Side-chain edits in a minibinder against a type I restriction endonuclease

The surface that the binder covers on its target, a type I restriction endonuclease from Alphaproteobacteria, consists of a β-strand with backbone groups available for pairing, flanked by helices and loops rich in nonpolar side chains. The binder is a 65-residue miniprotein. All structures here are computed, and each effect comes from comparing modelled interfaces rather than from measurement.

Target sequence: MSTGKDHTSPDATYPLARPGNYTGFSEALVENAAIDLMKDLGWRFEDPVMIAPDGPQRRRVSNTEVILQGLLEEAAQRLNPHIPDEALRSALKRVQVSETPSLIEENRRIHRFLVDGIDVEYRRPDGTIKGDKVRLIDFANPSNNDLMVTHQFTVVEGGHNRRPDVVAFVNGLPLVVIELKNAASENAT

Starting binder sequence: MFLDDLLGSLKKISDDKGILTIYDSEKKEYVEVEVKLDKFNEEFNYVITFKFNGYEVTIYEFIKD

The two are predicted to dock like this:
Amino acid sequence: MSTGKDHTSPDATYPLARPGNYTGFSEALVENAAIDLMKDLGWRFEDPVMIAPDGPQRRRVSNTEVILQGLLEEAAQRLNPHIPDEALRSALKRVQVSETPSLIEENRRIHRFLVDGIDVEYRRPDGTIKGDKVRLIDFANPSNNDLMVTHQFTVVEGGHNRRPDVVAFVNGLPLVVIELKNAASENAT
Amino acid sequence: MFLDDLLGSLKKISDDKGILTIYDSEKKEYVEVEVKLDKFNEEFNYVITFKFNGYEVTIYEFIKD
Repeated sequence: MSTGKDHTSPDATYPLARPGNYTGFSEALVENAAIDLMKDLGWRFEDPVMIAPDGPQRRRVSNTEVILQGLLEEAAQRLNPHIPDEALRSALKRVQVSETPSLIEENRRIHRFLVDGIDVEYRRPDGTIKGDKVRLIDFANPSNNDLMVTHQFTVVEGGHNRRPDVVAFVNGLPLVVIELKNAASENAT
Repeated sequence: MFLDDLLGSLKKISDDKGILTIYDSEKKEYVEVEVKLDKFNEEFNYVITFKFNGYEVTIYEFIKD
């Protein structure tokens, strides 16, 4: 396989840049280990500095966005080659634009889209209208999905900053979140 | 199980337990860690909890199939 996948000897001995508190030092080591594991499983790591809104390979225009639209559009085209781009983009707007004020109701709505597909209609060359479903994730064959992992992914929602420790994207969708908590501080309130 | 295929290292033992194979950078080897599985979270479809190198690690999956 790829020569870049030899993670049996990562840079674990590499000094971390956050001095002062060994908890912060240990946290960075665990994040690196999680990223290395994901890379061994076939997930592509992308550097948070490069993909940030101000980065040279940006994946989003602002920290208020959690969906990586370019990756999602590429996946929609790949998984639905028989559906015209116009119909695909219409379907994707329904995923990207919030339709309810409730987080739980939005999660349920998006989940149904991902599992059941998104209903669309489009005109065939003979003038007839075809109903179809847009698939955004290949559950039967996971290797058809784009799998990307990053860390230090800042999200601004309602004026509040959130930064999950590690976020993994399936086709540009943030479907896996990894949180780290110091086990010794579990009883601190 | 969608998360099992995506992570590729999780082996389910029972409804609430599994084995996750993870790289331990301090030992420079892959180790198996027993994990707790929680399936009935309204906000998340699957929650995996384990301890690793002094941290409690929680992995949330938003989609279950």

In the starting model, binder residues 54 to 62 run antiparallel to target residues 175 to 183, joined by backbone hydrogen bonds. The binder's first helix rests Phe2 against the target's Ile137 and Phe139, and Leu6 against its Trp43 and Leu147. Each mutant is made from the best design so far and compared with it, and edits always refer to binder positions.

Glu26Asp + Tyr30Ile leaves predicted binding essentially unchanged. Neither position, one in a loop and the other in the third strand, touches the target consistently before or after. The binder shifts its placement, but the edits are not retained.

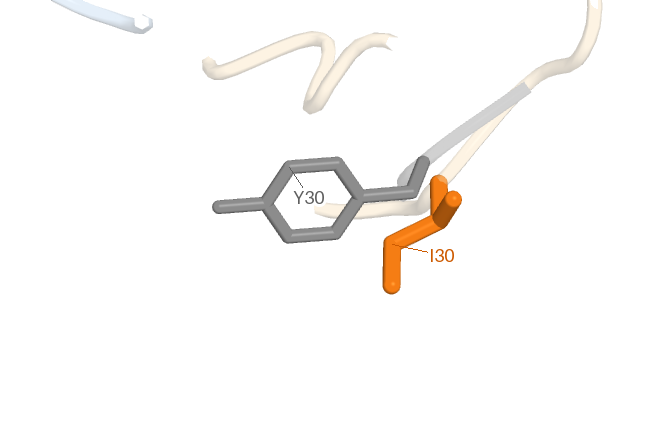
Tyr30Ile, with the old binder overlaid on the new placement, the old side chain gray and the new orange; target residues, blue in close-ups, are too distant to appear. Throughout, dashed lines are the polar contacts of just the one model drawn; the discussion ignores those that don't recur across predictions.

For Ile22Glu + Glu42Gln, predicted affinity weakens. The binder's Ile22 and Glu42 originally graze the target's Leu37 and Ile104, respectively, whereas the mutant cannot be placed reliably. A carboxylate near leucine may be unfavorable, though the two effects cannot be separated. Both edits are dropped.

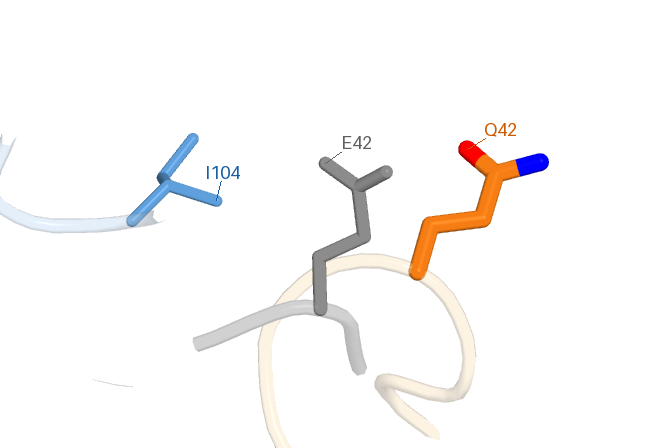
Glu42Gln beside target Ile104, with the mutant overlaid on the earlier placement.

The Asp5Lys + Glu43Asp mutant roughly keeps its computed affinity. The binder shifts, and where its helical Asp5 lay against target Pro142, lysine only brushes that proline and Phe139. Binder position 43 stays out of steady contact. The charge reversal appears tolerated, but the starting design stands.

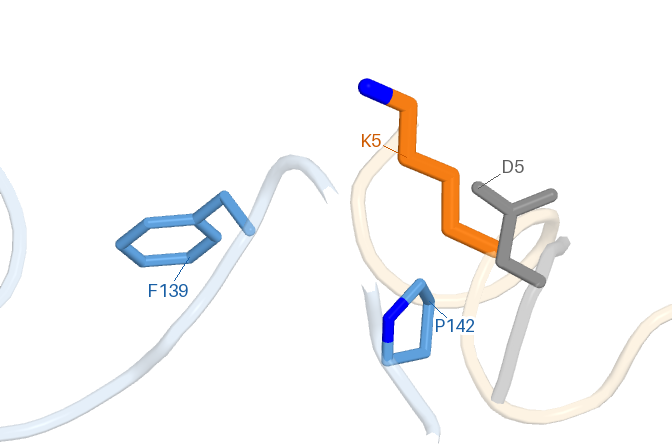
Asp5Lys near target Phe139 and Pro142.

With Phe44Leu + Glu61Thr + Lys64Ile in place, predicted binding is stronger, and this becomes the best design so far. In the binder's fourth strand, Leu44 settles against target Asn107, Arg108 and His111, where phenylalanine had no lasting contact. Thr61 hydrogen-bonds to the backbone of target Leu175, which glutamate only grazed, and position 64 trades a glancing contact with target His111 for nonpolar packing against Phe139.

The binder also moves. Its Glu42 now lies against target Ile104 and forms a salt bridge with Arg108, while its Ile63 exchanges packing against target His111 and Leu114 for a backbone hydrogen bond to that histidine. A better fit along this target helix plausibly explains the gain, although no single edit can be credited.

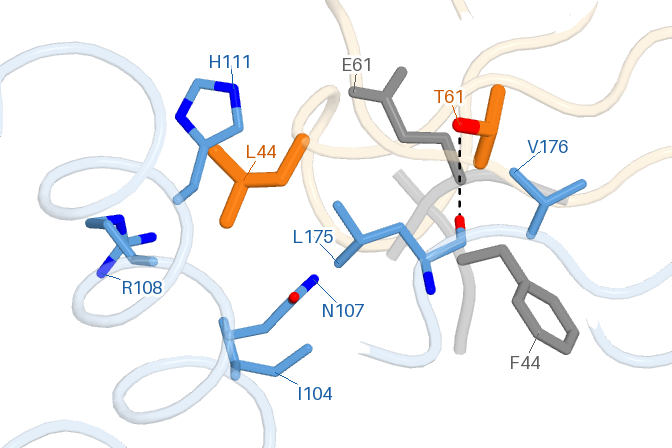
Phe44Leu and Glu61Thr near target Asn107, Arg108, His111 and Leu175, with the old binder overlaid on the new placement.

Following Leu10Met + Glu29Lys, modelled binding is enhanced, and both edits are carried forward. Neither loop position 10 nor strand position 29 engages the target steadily in either design, so the contacts do not explain the improvement.

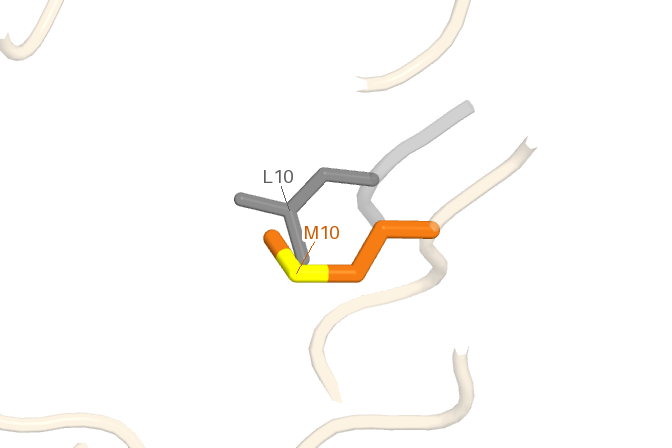
Leu10Met, with no target residue near enough to draw.

With Leu44Asp + Phe52Lys + Phe62Arg, affinity is expected to fall sharply. No dependable complex emerges, and the mutant is discarded. Charges replace both the binder's Leu44, seated on the target helix, and its Phe62, which lay against target His111, Leu114 and Leu175. Burying them is probably costly. The binder's Phe52 had no steady contact, but its loss may also contribute.

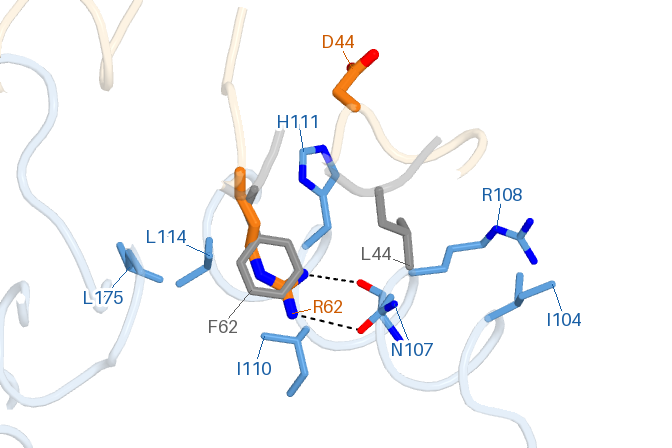
Phe62Arg and Leu44Asp with target Asn107, Arg108, His111, Leu114 and Leu175.

Leu7Ala + Phe62Met weakens predicted binding and is set aside. In the binder's helix, Leu7 reached target Met38, whereas the shorter alanine merely skims Leu41. Met62 still meets target His111 and Leu114 and pairs with the Leu175 backbone, but no longer packs against that leucine. Binder Leu44 also loses target His111. Reduced nonpolar packing is a likely cause.

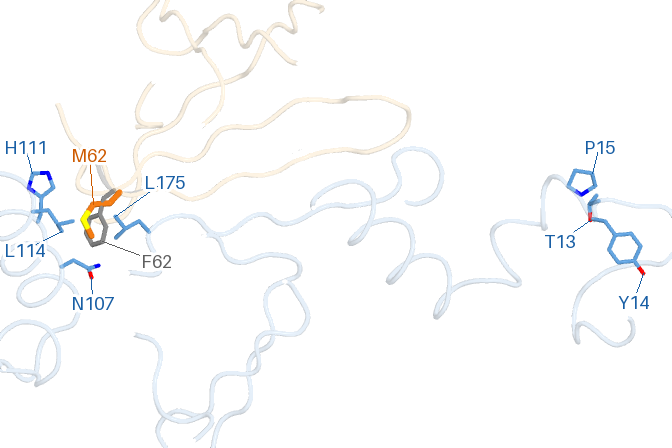
Phe62Met among target Asn107, His111, Leu114 and Leu175.

In the case of Leu6Lys + Leu44Phe, computed affinity declines, so neither edit is kept. Lys6 preserves the backbone hydrogen bond to target Trp43 and the contact with Leu147, and adds packing against the tryptophan. Phe44 meets the same target residues as leucine. The loss may reflect a charge in nonpolar surroundings, a poorer fit of the larger ring, or the new proximity of binder Glu56 to the similarly charged target Glu186.

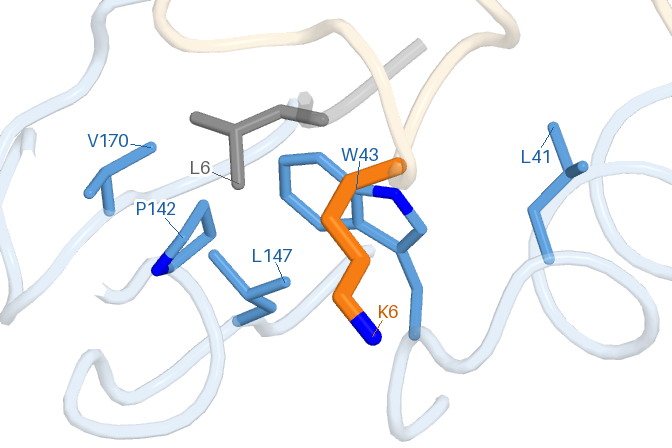
Leu6Lys among target Leu41, Trp43, Leu147 and Val170.

The Phe2Tyr + Leu44Phe + Glu56Lys mutant loses predicted affinity and is not adopted. The binder's Phe2 nestled among target Ile137, Phe139, Val170 and Leu175, but tyrosine holds none of these contacts, perhaps because its hydroxyl suits the oily patch poorly. Position 44 keeps its partners, and Lys56 keeps the backbone pairing with target Lys181. New contacts from binder Asn45 and Phe62 to target Asn107 do not compensate.

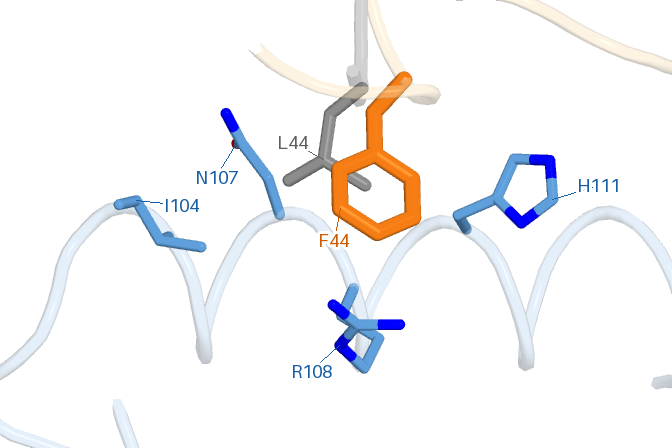
Leu44Phe beside target Ile104, Asn107, Arg108 and His111.

With Leu6Asp + Glu56Arg in place, modelled binding is weaker than for the best design so far, which stands. Arg56 retains its backbone pairing and gains a salt bridge with target Glu186. Asp6 stays hydrogen-bonded to target Trp43 and rests against it, but loses Leu147. The cost of a carboxylate on this nonpolar surface seems to outweigh any benefit from the ion pair.

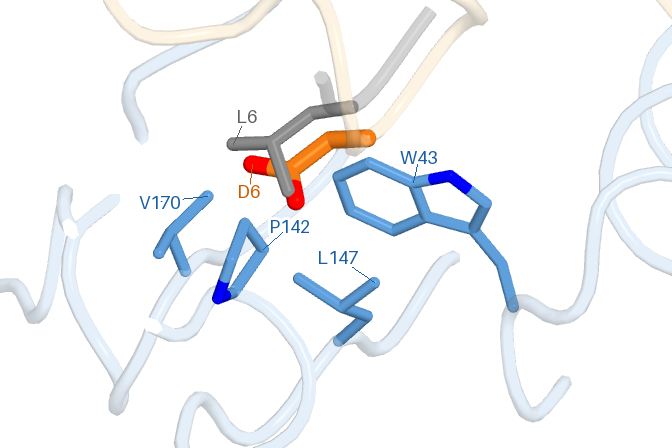
Leu6Asp near target Trp43, Pro142, Leu147 and Val170.

Following Glu42Ala + Asn45Leu, predicted binding is reduced, and the edits are dropped. Ala42 still touches target Ile104 but cannot form the salt bridge with Arg108. Binder position 45 has no persistent contact either way, which makes the lost charge pair the likelier explanation.

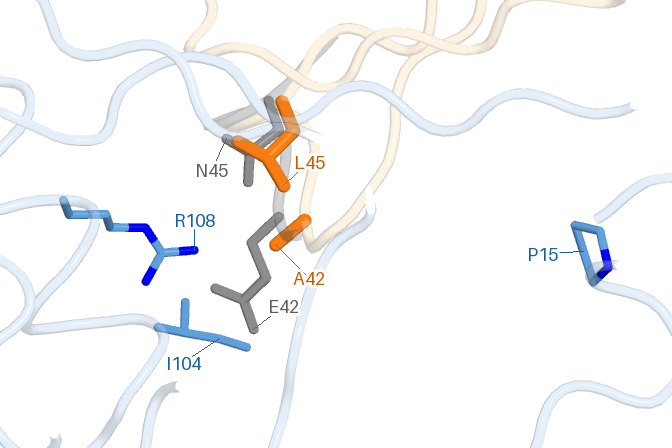
Glu42Ala and Asn45Leu with target Pro15, Ile104 and Arg108.

Given Phe2Leu + Leu6Asp + Leu7Pro, affinity is expected to decrease, and the mutant is passed over. The binder's first helix largely lets go: Leu2 loses the patch that phenylalanine occupied, Asp6 only brushes target Trp43, and Pro7 gives up target Met38 for a faint contact with Leu41. Proline, which lacks a backbone amide hydrogen, may also distort the helix.

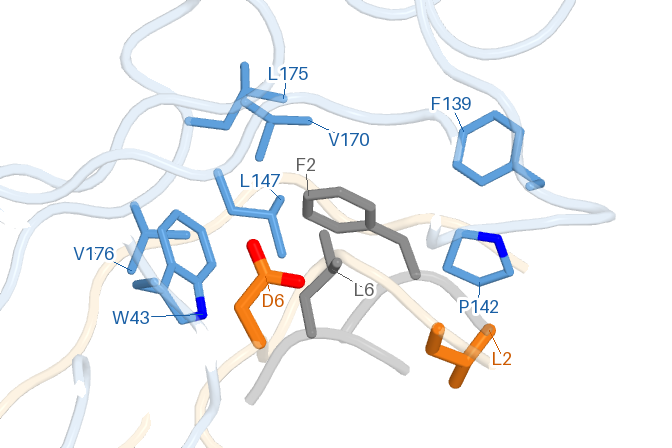
Phe2Leu and Leu6Asp near target Trp43, Phe139, Leu147, Val170 and Leu175.

Phe2Glu + Tyr60Phe weakens computed binding and is not retained. Glu2 forfeits the nonpolar contacts, although binder Met1 now meets target Phe139, and binder Ile63 loses its hydrogen bond to target His111. Phe60 reproduces the tyrosine's contacts with target Val177 and Glu179, so suspicion falls mainly on position 2.

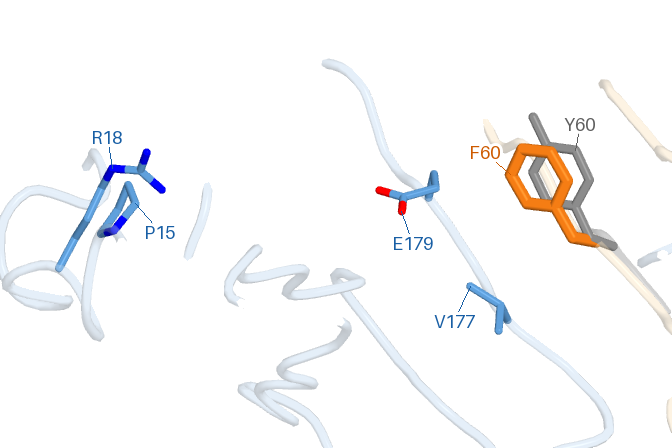
Tyr60Phe with target Pro15, Arg18, Val177 and Glu179.

For Leu44Lys + Phe52Ser, predicted affinity drops steeply. The binder has no reliable placement, and the edits are discarded. Lysine, like aspartate earlier, may be a poor substitute for leucine against the target helix, here with possible repulsion from target Arg108. Both mutants also remove binder Phe52, however, which could support the fold despite lacking steady target contact.

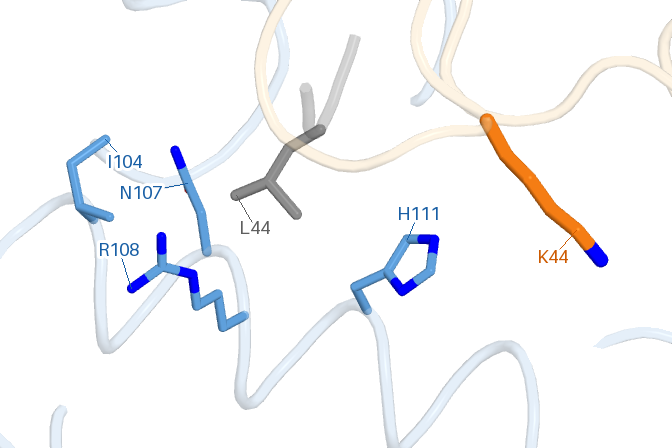
Leu44Lys near target Ile104, Asn107, Arg108 and His111, with the mutant overlaid on the earlier placement.

The Tyr30Lys + Thr58Tyr mutant gains greatly in predicted affinity and becomes the best design so far. In the binder's pairing strand, Tyr58 preserves the backbone bond to target Glu179 and adds packing against Lys181, whose long hydrocarbon stem can suit an aromatic ring. Elsewhere, binder Met1 reaches target Val170, and binder Phe2 leaves target Phe139 while gaining Met38 and Leu41. Position 30 still makes no steady contact, so Tyr58 is the more plausible contributor, though it is not tested alone.

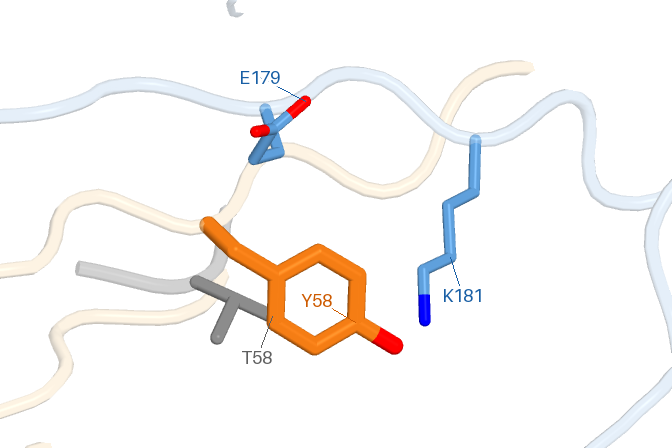
Thr58Tyr beside target Glu179 and Lys181.

With Tyr55Asp + Glu56Ile in place, modelled binding is far weaker, and neither edit is kept. No trustworthy complex is obtained. The binder's Tyr55 had bridged Ser26, Glu27 and Val30 of a target helix and Leu180, Lys181 and Asn182 of the target strand. A short aspartate probably cannot fill that space and may repel target Glu27. Binder Glu56 paired with target Lys181 through its backbone, and the effect of replacing it here is unresolved.

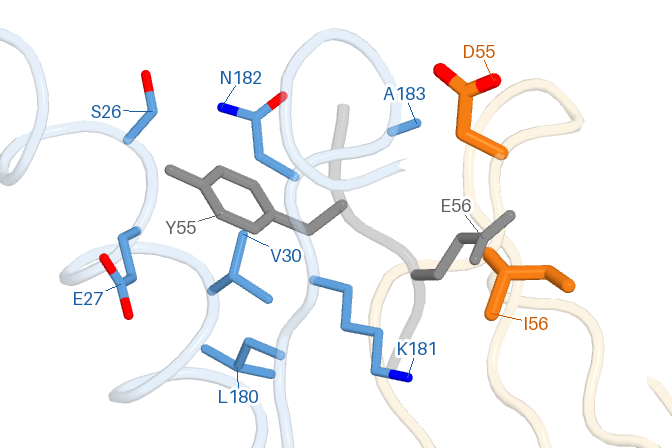
Tyr55Asp and Glu56Ile near target Ser26, Glu27, Val30 and Leu180 to Ala183, with the mutant overlaid on the earlier placement.

The best design overall carries Leu10Met + Glu29Lys + Tyr30Lys + Phe44Leu + Thr58Tyr + Glu61Thr + Lys64Ile, and is predicted to bind far better than the starting design, with a well-defined interface.

Final binder sequence: MFLDDLLGSMKKISDDKGILTIYDSEKKKKVEVEVKLDKFNEELNYVITFKFNGYEVYIYTFIID

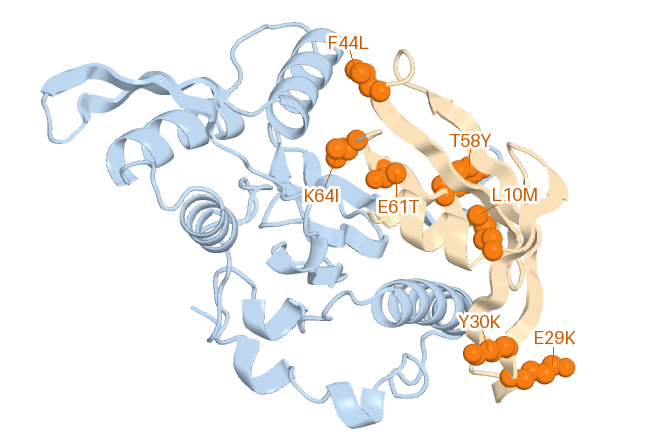
The final complex, with the target pale blue, the binder pale orange and side chains that differ from the start as orange spheres.

Because every mutant combines edits, preferences at single positions remain inferences. The predictions favor a binder strand paired with the backbone of target residues 175 to 183, carrying aromatic side chains at 55, 58, 60 and 62 and aliphatic ones at 57 and 59. They also favor a small hydrogen-bonding residue at binder position 61 and a nonpolar one at 64. Against the target helix bearing Arg108 and His111, the binder does best with leucine at 44 and an acidic residue at 42. Its first helix is best served by phenylalanine at 2 and leucines at 6 and 7, and its Phe52, which meets target Val30 and Ala33 in the final model, is worth preserving. The predictions argue against charges at binder positions 2, 6, 44, 55 and 62, polar replacements at 52, and alanine or proline at 7, and against giving up nonpolar packing even where a new salt bridge is gained.